# Designing a minibinder against eukaryotic translation initiation factor 5

How does a small helical protein grip a surface that mixes oily rings with charged groups and exposed backbone? Rings favor close nonpolar packing, while polar groups need partners to replace the water they give up. The chosen site on eukaryotic translation initiation factor 5 poses both problems.

Target sequence: MSVNVNRSVSDQSYHYKMPRLIAKVEGKGNEIKTGIVNMVDIAKALNEPPTYPTKYFGCELGAQNQFDVKNDCYIVNGSHEANKLQDMLDGFIKNFFSLS

Starting binder, 81 residues: MNTEGLSPKGKKELFEFSSFMIFHRFNKFLEEIKGFPDYKKVKKEYLEKKKDMEYALKEKKSIEDGLKILKEVRRIVKENQ

All structures and binding outcomes here are computational estimates, and none has been measured.

The target's helices present Tyr52, Tyr56, Phe92, Phe96 and Phe97, while its loops supply Asn47, Glu48 and the stretch from Ser98 to Ser100. The binder faces them with its first and third helices. Each round alters the baseline, the best design so far, which is initially the starting binder.

## Round 1: Phe20→Met and Met21→Asn

Provided both changes are present, the binder's hold is predicted to loosen greatly. In the baseline, these first-helix residues both rest against the target's Tyr52, and Met21 also reaches target Phe92 and Phe96. The variant has no reliable modelled placement, so its contacts are unknown. A polar amide seems ill suited to sitting among rings, but losing Phe20 could matter too.

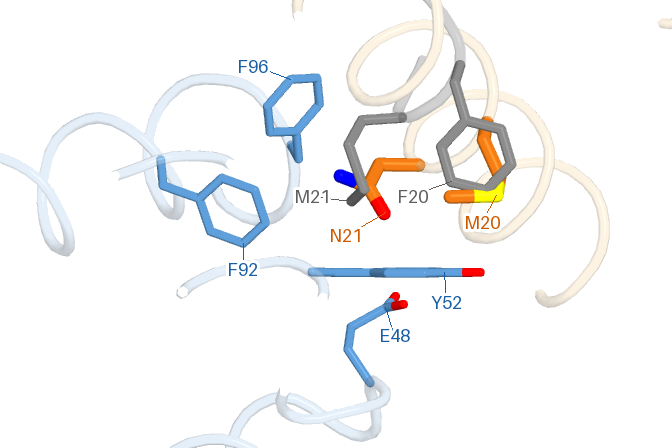
Binder Phe20→Met and Met21→Asn beside target Tyr52, Phe92 and Phe96, with old side chains gray, new ones orange and target residues blue. Only one of the repeated predictions is pictured each time, with dashes for its possible hydrogen bonds; the text goes by what most predictions agree on, which may be fewer bonds.

## Round 2: Phe17→Ile and Leu67→Tyr

After these changes, the binder is expected to hold on far more loosely than the baseline does. Phe17, in the first helix, lies against target Tyr52, Lys55, Tyr56 and Cys59. Leu67, in the third, meets target Asn95 and Phe96. No dependable arrangement emerges for the variant. Isoleucine may fail to fill the space of a flat ring, or tyrosine may crowd its neighbors.

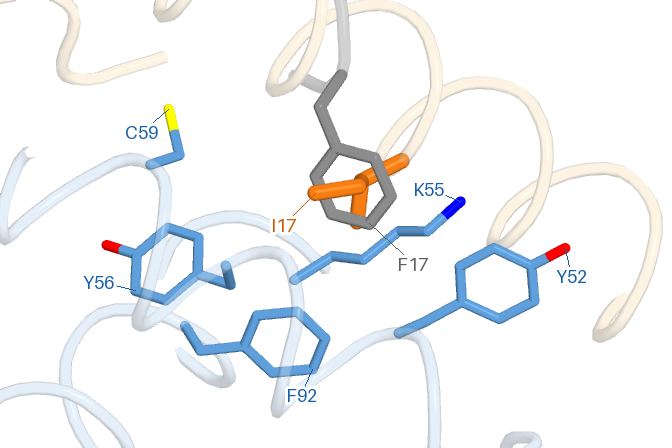
Binder Phe17→Ile near target Tyr52, Lys55, Tyr56 and Cys59.

## Round 3: Phe17→Glu and Arg74→Lys

For predicted binding, this pair is very harmful. Arg74, in the binder's third helix, ordinarily hydrogen-bonds to the backbone of target Phe97 and lies against Phe97 and Leu99. Lysine keeps its charge, whereas glutamate puts a new charge into the largely nonpolar setting of Phe17. That looks the costlier change, although the variant's position is too uncertain to check.

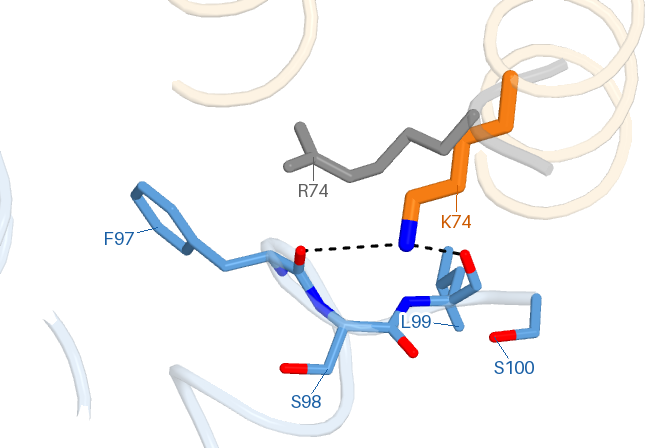
Binder Arg74→Lys beside target Phe97, Ser98, Leu99 and Ser100.

## Round 4: Leu14→Tyr and Arg74→His

Of the baseline and this variant, neither is clearly the better predicted binder. Leu14, in the first helix, touches target Tyr56, Cys59 and Glu60; tyrosine gives up Tyr56 but hydrogen-bonds to Glu60. His74 exchanges arginine's contacts for packing and a hydrogen bond with target Ser98. The binder's Lys71 and Lys78 also lose contact with target Ser100 and Leu99, respectively. Gains and losses may cancel, and the baseline stays.

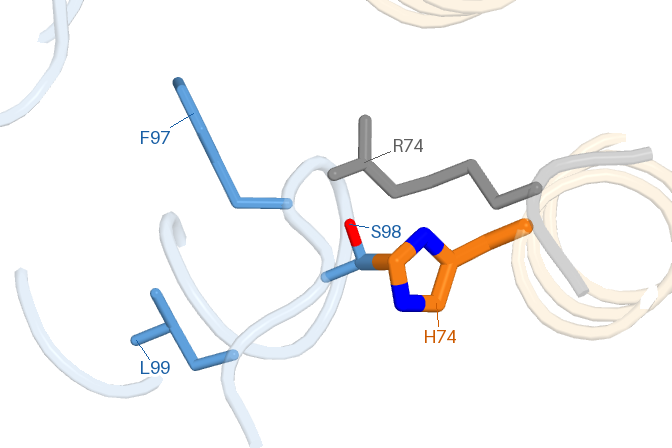
Binder Arg74→His with target Phe97, Ser98 and Leu99.

## Round 5: Phe20→Tyr and Met21→Lys

With these changes present, the modelled hold weakens sharply. Tyrosine preserves the ring that faces target Tyr52, but lysine brings a charge to where methionine nestles among target Tyr52, Phe92 and Phe96. The variant cannot be placed with confidence. The cost of stripping water from that charge is a plausible explanation.

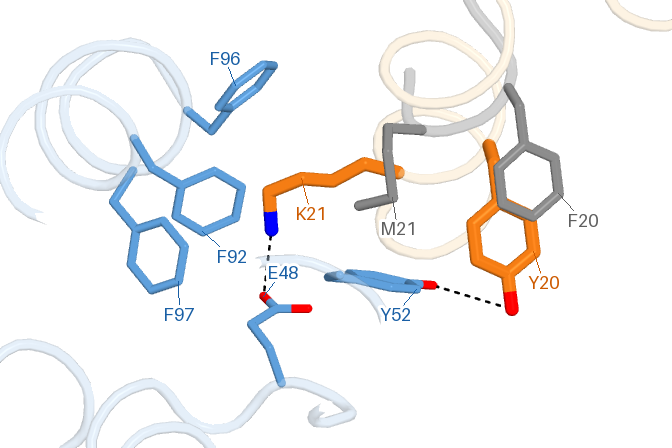
Binder Phe20→Tyr and Met21→Lys near target Glu48, Tyr52, Phe92 and Phe96.

## Round 6: Phe17→Trp and Arg74→Val

After this pair of changes, the binder is predicted to hold on more loosely than the baseline. Trp17 keeps phenylalanine's partners and extends to target Phe92 and Phe96, while binder Met21 gains contact with target Glu48. The short Val74, however, loses target Phe97 and Leu99 and only grazes Ser98, and binder Lys71 leaves target Ser100. Lost reach at position 74 may outweigh the extra packing, or tryptophan may itself fit awkwardly.

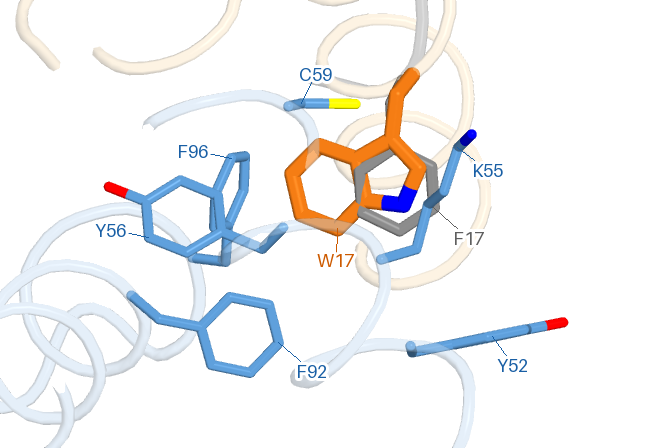
Binder Phe17→Trp among target Tyr52, Lys55, Tyr56, Cys59, Phe92 and Phe96.

## Round 7: Ser18→Glu and Phe20→Tyr

For computed binding, these changes make little difference. Ser18, in the first helix, only brushes target Tyr56 and Phe96. Glutamate packs against Phe96 but approaches the like charge of target Glu60. Tyr20 keeps its packing with target Tyr52 and adds a hydrogen bond to it. Neither change is kept, but the tolerance of Tyr20 here points to Lys21 as the likely problem in round 5.

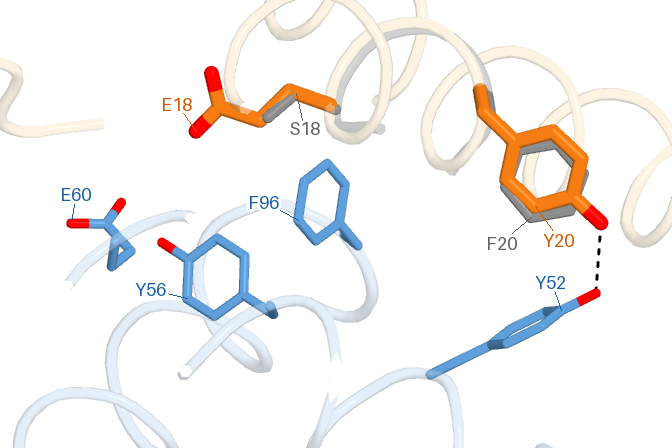
Binder Ser18→Glu and Phe20→Tyr facing target Tyr52, Tyr56, Glu60 and Phe96.

## Round 8: Leu6→Trp and Phe17→Asp

Between the baseline and this variant, the baseline is by far the better predicted binder. Leu6 sits in a binder loop and skims the target from Cys59 to Gly62. Aspartate replaces the broad nonpolar face of Phe17 with a short, charged group. With no trustworthy model of the complex, tryptophan's bulk cannot be excluded as a cause, but the result echoes that of Glu17.

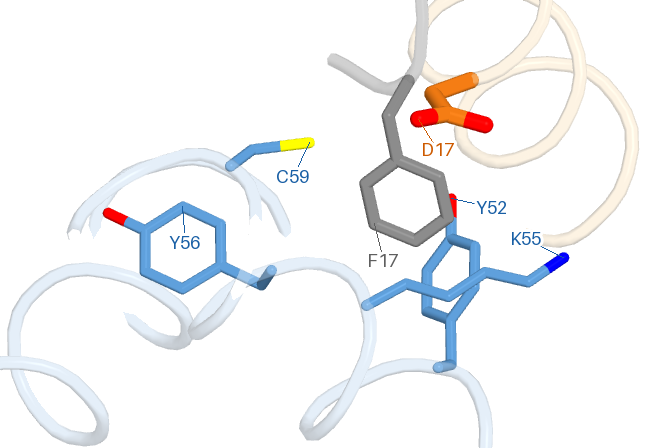
Binder Phe17→Asp beside target Tyr52, Lys55, Tyr56 and Cys59.

## Round 9: Glu13→Leu and Phe20→Arg

Provided these changes are made, the hold is expected to slacken drastically. Glu13, in the first helix, makes only glancing contact with target Cys59, whereas Phe20 leans on target Tyr52. Arginine can stack on rings, but it is flexible and charged and may be a poor substitute here. The variant finds no convincing placement, so this remains an inference.

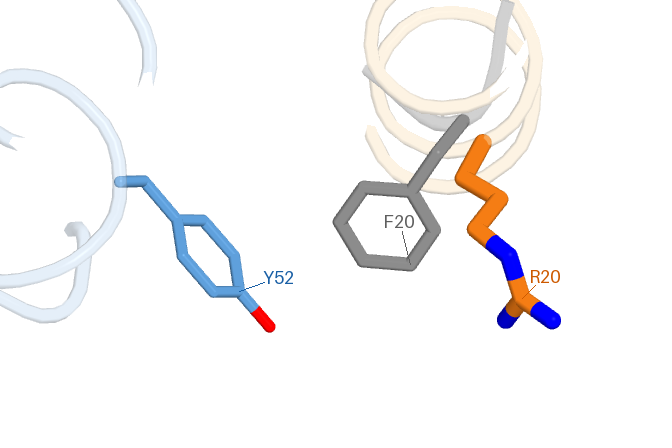
Binder Phe20→Arg next to target Tyr52, with the variant laid onto the earlier design's pose.

## Round 10: Met21→Ser and Leu67→Met

After these changes, the modelled binder holds on much more loosely than the baseline. Methionine at 67 remains nonpolar and might still serve target Asn95 and Phe96. Serine at 21 is small and polar, and probably cannot span target Tyr52, Phe92 and Phe96. The new contacts are unresolved, but asparagine, lysine and serine at 21 have now each accompanied a large predicted loss.

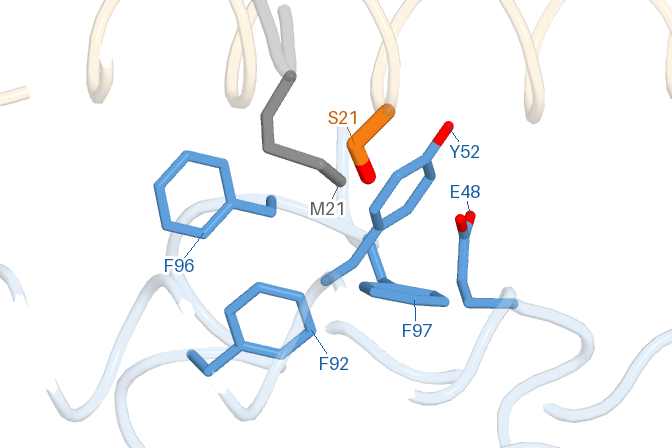
Binder Met21→Ser near target Tyr52, Phe92, Phe96 and Phe97.

## Round 11: Lys28→Asn and Lys71→Leu

For predicted binding, this pair is roughly neutral. Lys28, in the first helix, forms a salt bridge with target Glu48 and a hydrogen bond to the backbone of target Asn47; asparagine loses both. In the third helix, Leu71 retains target Leu99 but loses Ser100. Meanwhile, binder Met21 gains packing with target Phe97, and binder Arg74 bonds to the backbone of target Ser98. These gains may compensate, or the salt bridge may be worth little. The baseline is unchanged.

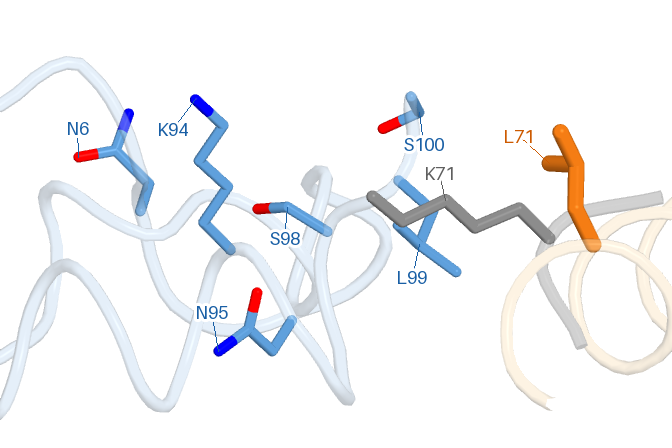
Binder Lys71→Leu with target Asn95, Ser98, Leu99 and Ser100.

## Round 12: Phe17→Met and Leu67→Ala

Of the two designs, the baseline is expected to bind far better than the variant. Methionine lacks the rigid ring that Phe17 sets against target Tyr52 and Tyr56, and alanine shortens the side chain facing target Asn95 and Phe96. No reliable complex is obtained. Since both replacements are nonpolar, the result suggests that shape and size matter as well as oiliness.

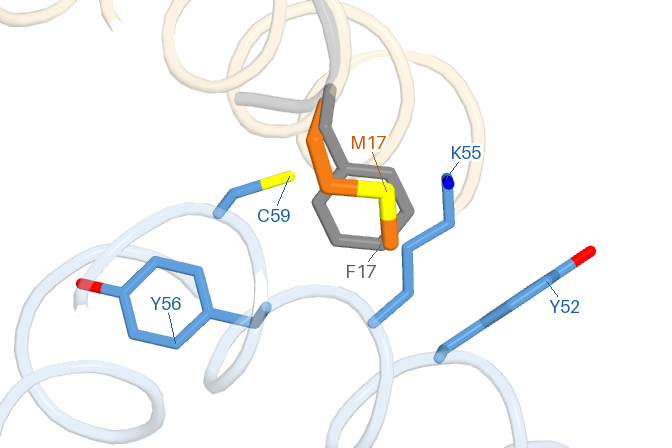
Binder Phe17→Met against target Tyr52, Lys55, Tyr56 and Cys59.

## Round 13: Ile22→Thr and Arg25→Glu

With this pair in place, the predicted hold loosens severely. Both first-helix residues normally touch target Phe96. Arg25 also bonds to its backbone, lies against target Phe97 and forms a salt bridge with target Glu48. Glutamate could turn that attraction into repulsion, while threonine offers less nonpolar surface than isoleucine. Where the variant would sit is uncertain.

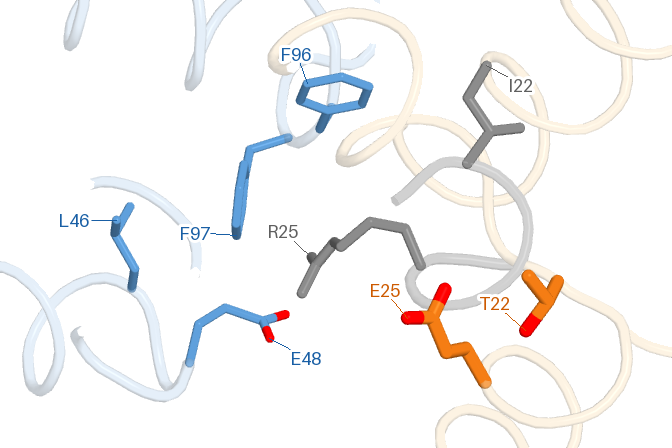
Binder Ile22→Thr and Arg25→Glu near target Glu48, Phe96 and Phe97, with the variant laid onto the earlier design's pose.

## Round 14: Phe29→Gln and Glu48→Lys

After these changes, the binder is predicted to hold on more tightly than the baseline does. Position 29 lies in the first helix, and the binder's own Glu48, distinct from the target's, lies in the second. Neither position touches the target consistently before or after, so contacts do not explain the gain. An effect on the binder's fold or overall charge is conceivable. Both changes enter the new baseline.

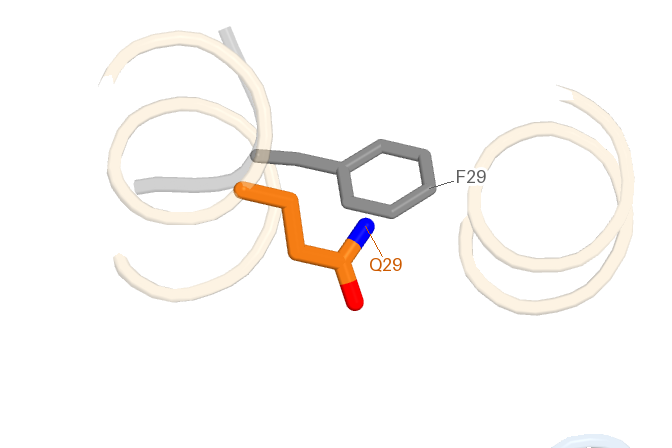
Binder Phe29→Gln, with no target residue close enough to be drawn.

## Round 15: Glu13→Leu and Arg25→Glu

For modelled binding, this combination is harmful. Leu13 grazes target Cys59 just as glutamate does. Glu25 keeps contact with target Phe97, but loses Phe96 and the salt bridge, leaving a like charge near target Glu48. The binder's Ser18 and Met21 gain some packing, while its His24, Leu70 and Lys71 lose some. Charge reversal at 25 is the likelier cause. The quiet behavior of Leu13 also casts suspicion on Arg20 in round 9.

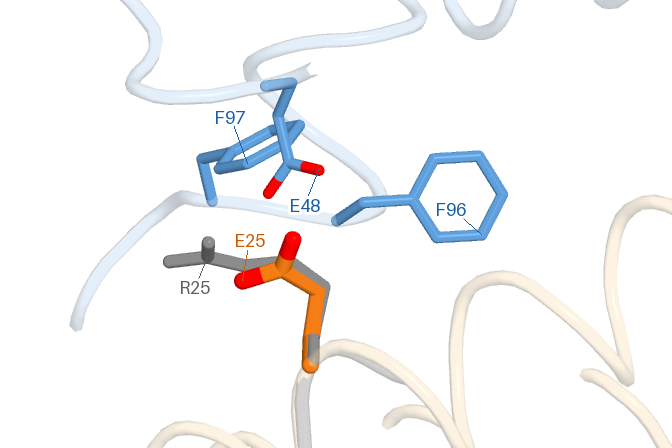
Binder Arg25→Glu beside target Glu48, Phe96 and Phe97.

## Round 16: Tyr46→Leu and Arg74→Met

Of the baseline and this variant, the better predicted binder is the variant. Position 46, in the second helix, has no lasting target contact in either. In the current baseline, Arg74 packs against target Phe97, Ser98 and Leu99, and methionine keeps those partners without carrying a charge. Binder Lys71 gains hydrogen bonds to the target backbone at Lys94, Asn95 and Ser98. A long nonpolar chain may suit position 74, though Leu46 could contribute indirectly. Both changes are carried forward.

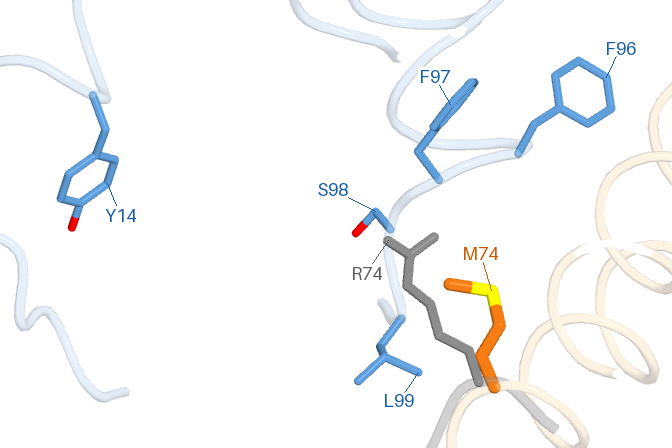
Binder Arg74→Met with target Phe96, Phe97, Ser98 and Leu99.

## Round 17: Lys28→Leu and Leu67→Gln

Provided both changes are present, the hold is expected to stay about the same. Leu28 loses the bonds to target Asn47 and Glu48, and Gln67 only brushes target Asn95 and Phe96. Binder Lys71 trades its recently gained backbone bonds for one to target Ser100, while binder Ser18 gains packing with target Phe96. The lost interactions appear replaceable, and the baseline stays.

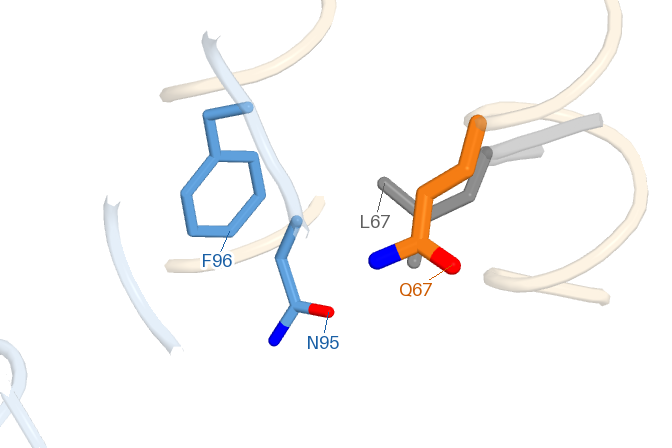
Binder Leu67→Gln next to target Asn95 and Phe96.

## The resulting design

The best design is that of round 16, carrying Phe29→Gln, Tyr46→Leu, Glu48→Lys and Arg74→Met. Its interface is modelled with confidence, and it is predicted to bind far better than the starting design.

Final sequence: MNTEGLSPKGKKELFEFSSFMIFHRFNKQLEEIKGFPDYKKVKKELLKKKKDMEYALKEKKSIEDGLKILKEVMRIVKENQ

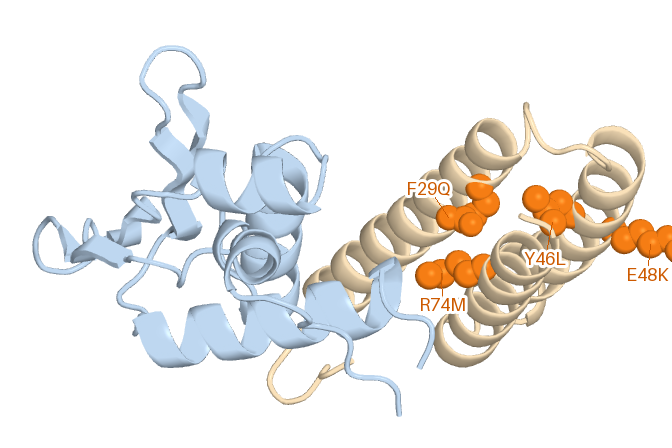
The whole final complex, with the target pale blue, the binder pale orange and side chains that differ from the start as orange spheres.

## What this target wants from a binder

Because the changes come in pairs, preferences at single positions are inferences. The predictions favor a first helix that covers the target's aromatic patch: phenylalanine at 17 against target Tyr52 and Tyr56, phenylalanine or tyrosine at 20, and methionine at 21 among target Tyr52, Phe92 and Phe96. Binder Arg25 suits the spot where target Glu48 meets Phe96 and Phe97, with Ile22 and His24 adding neighboring contacts.

On the third helix, the predictions favor a long side chain at 74, with methionine against target Phe97 and Leu99 in the best design. Binder positions 14, 28, 67 and 71 accept some substitutions, and changes away from the interface can also help. The predictions argue against losing the ring at 17 or 20, putting polar or charged residues at 21, placing an acid at 25 and, more tentatively, shortening 74 to valine.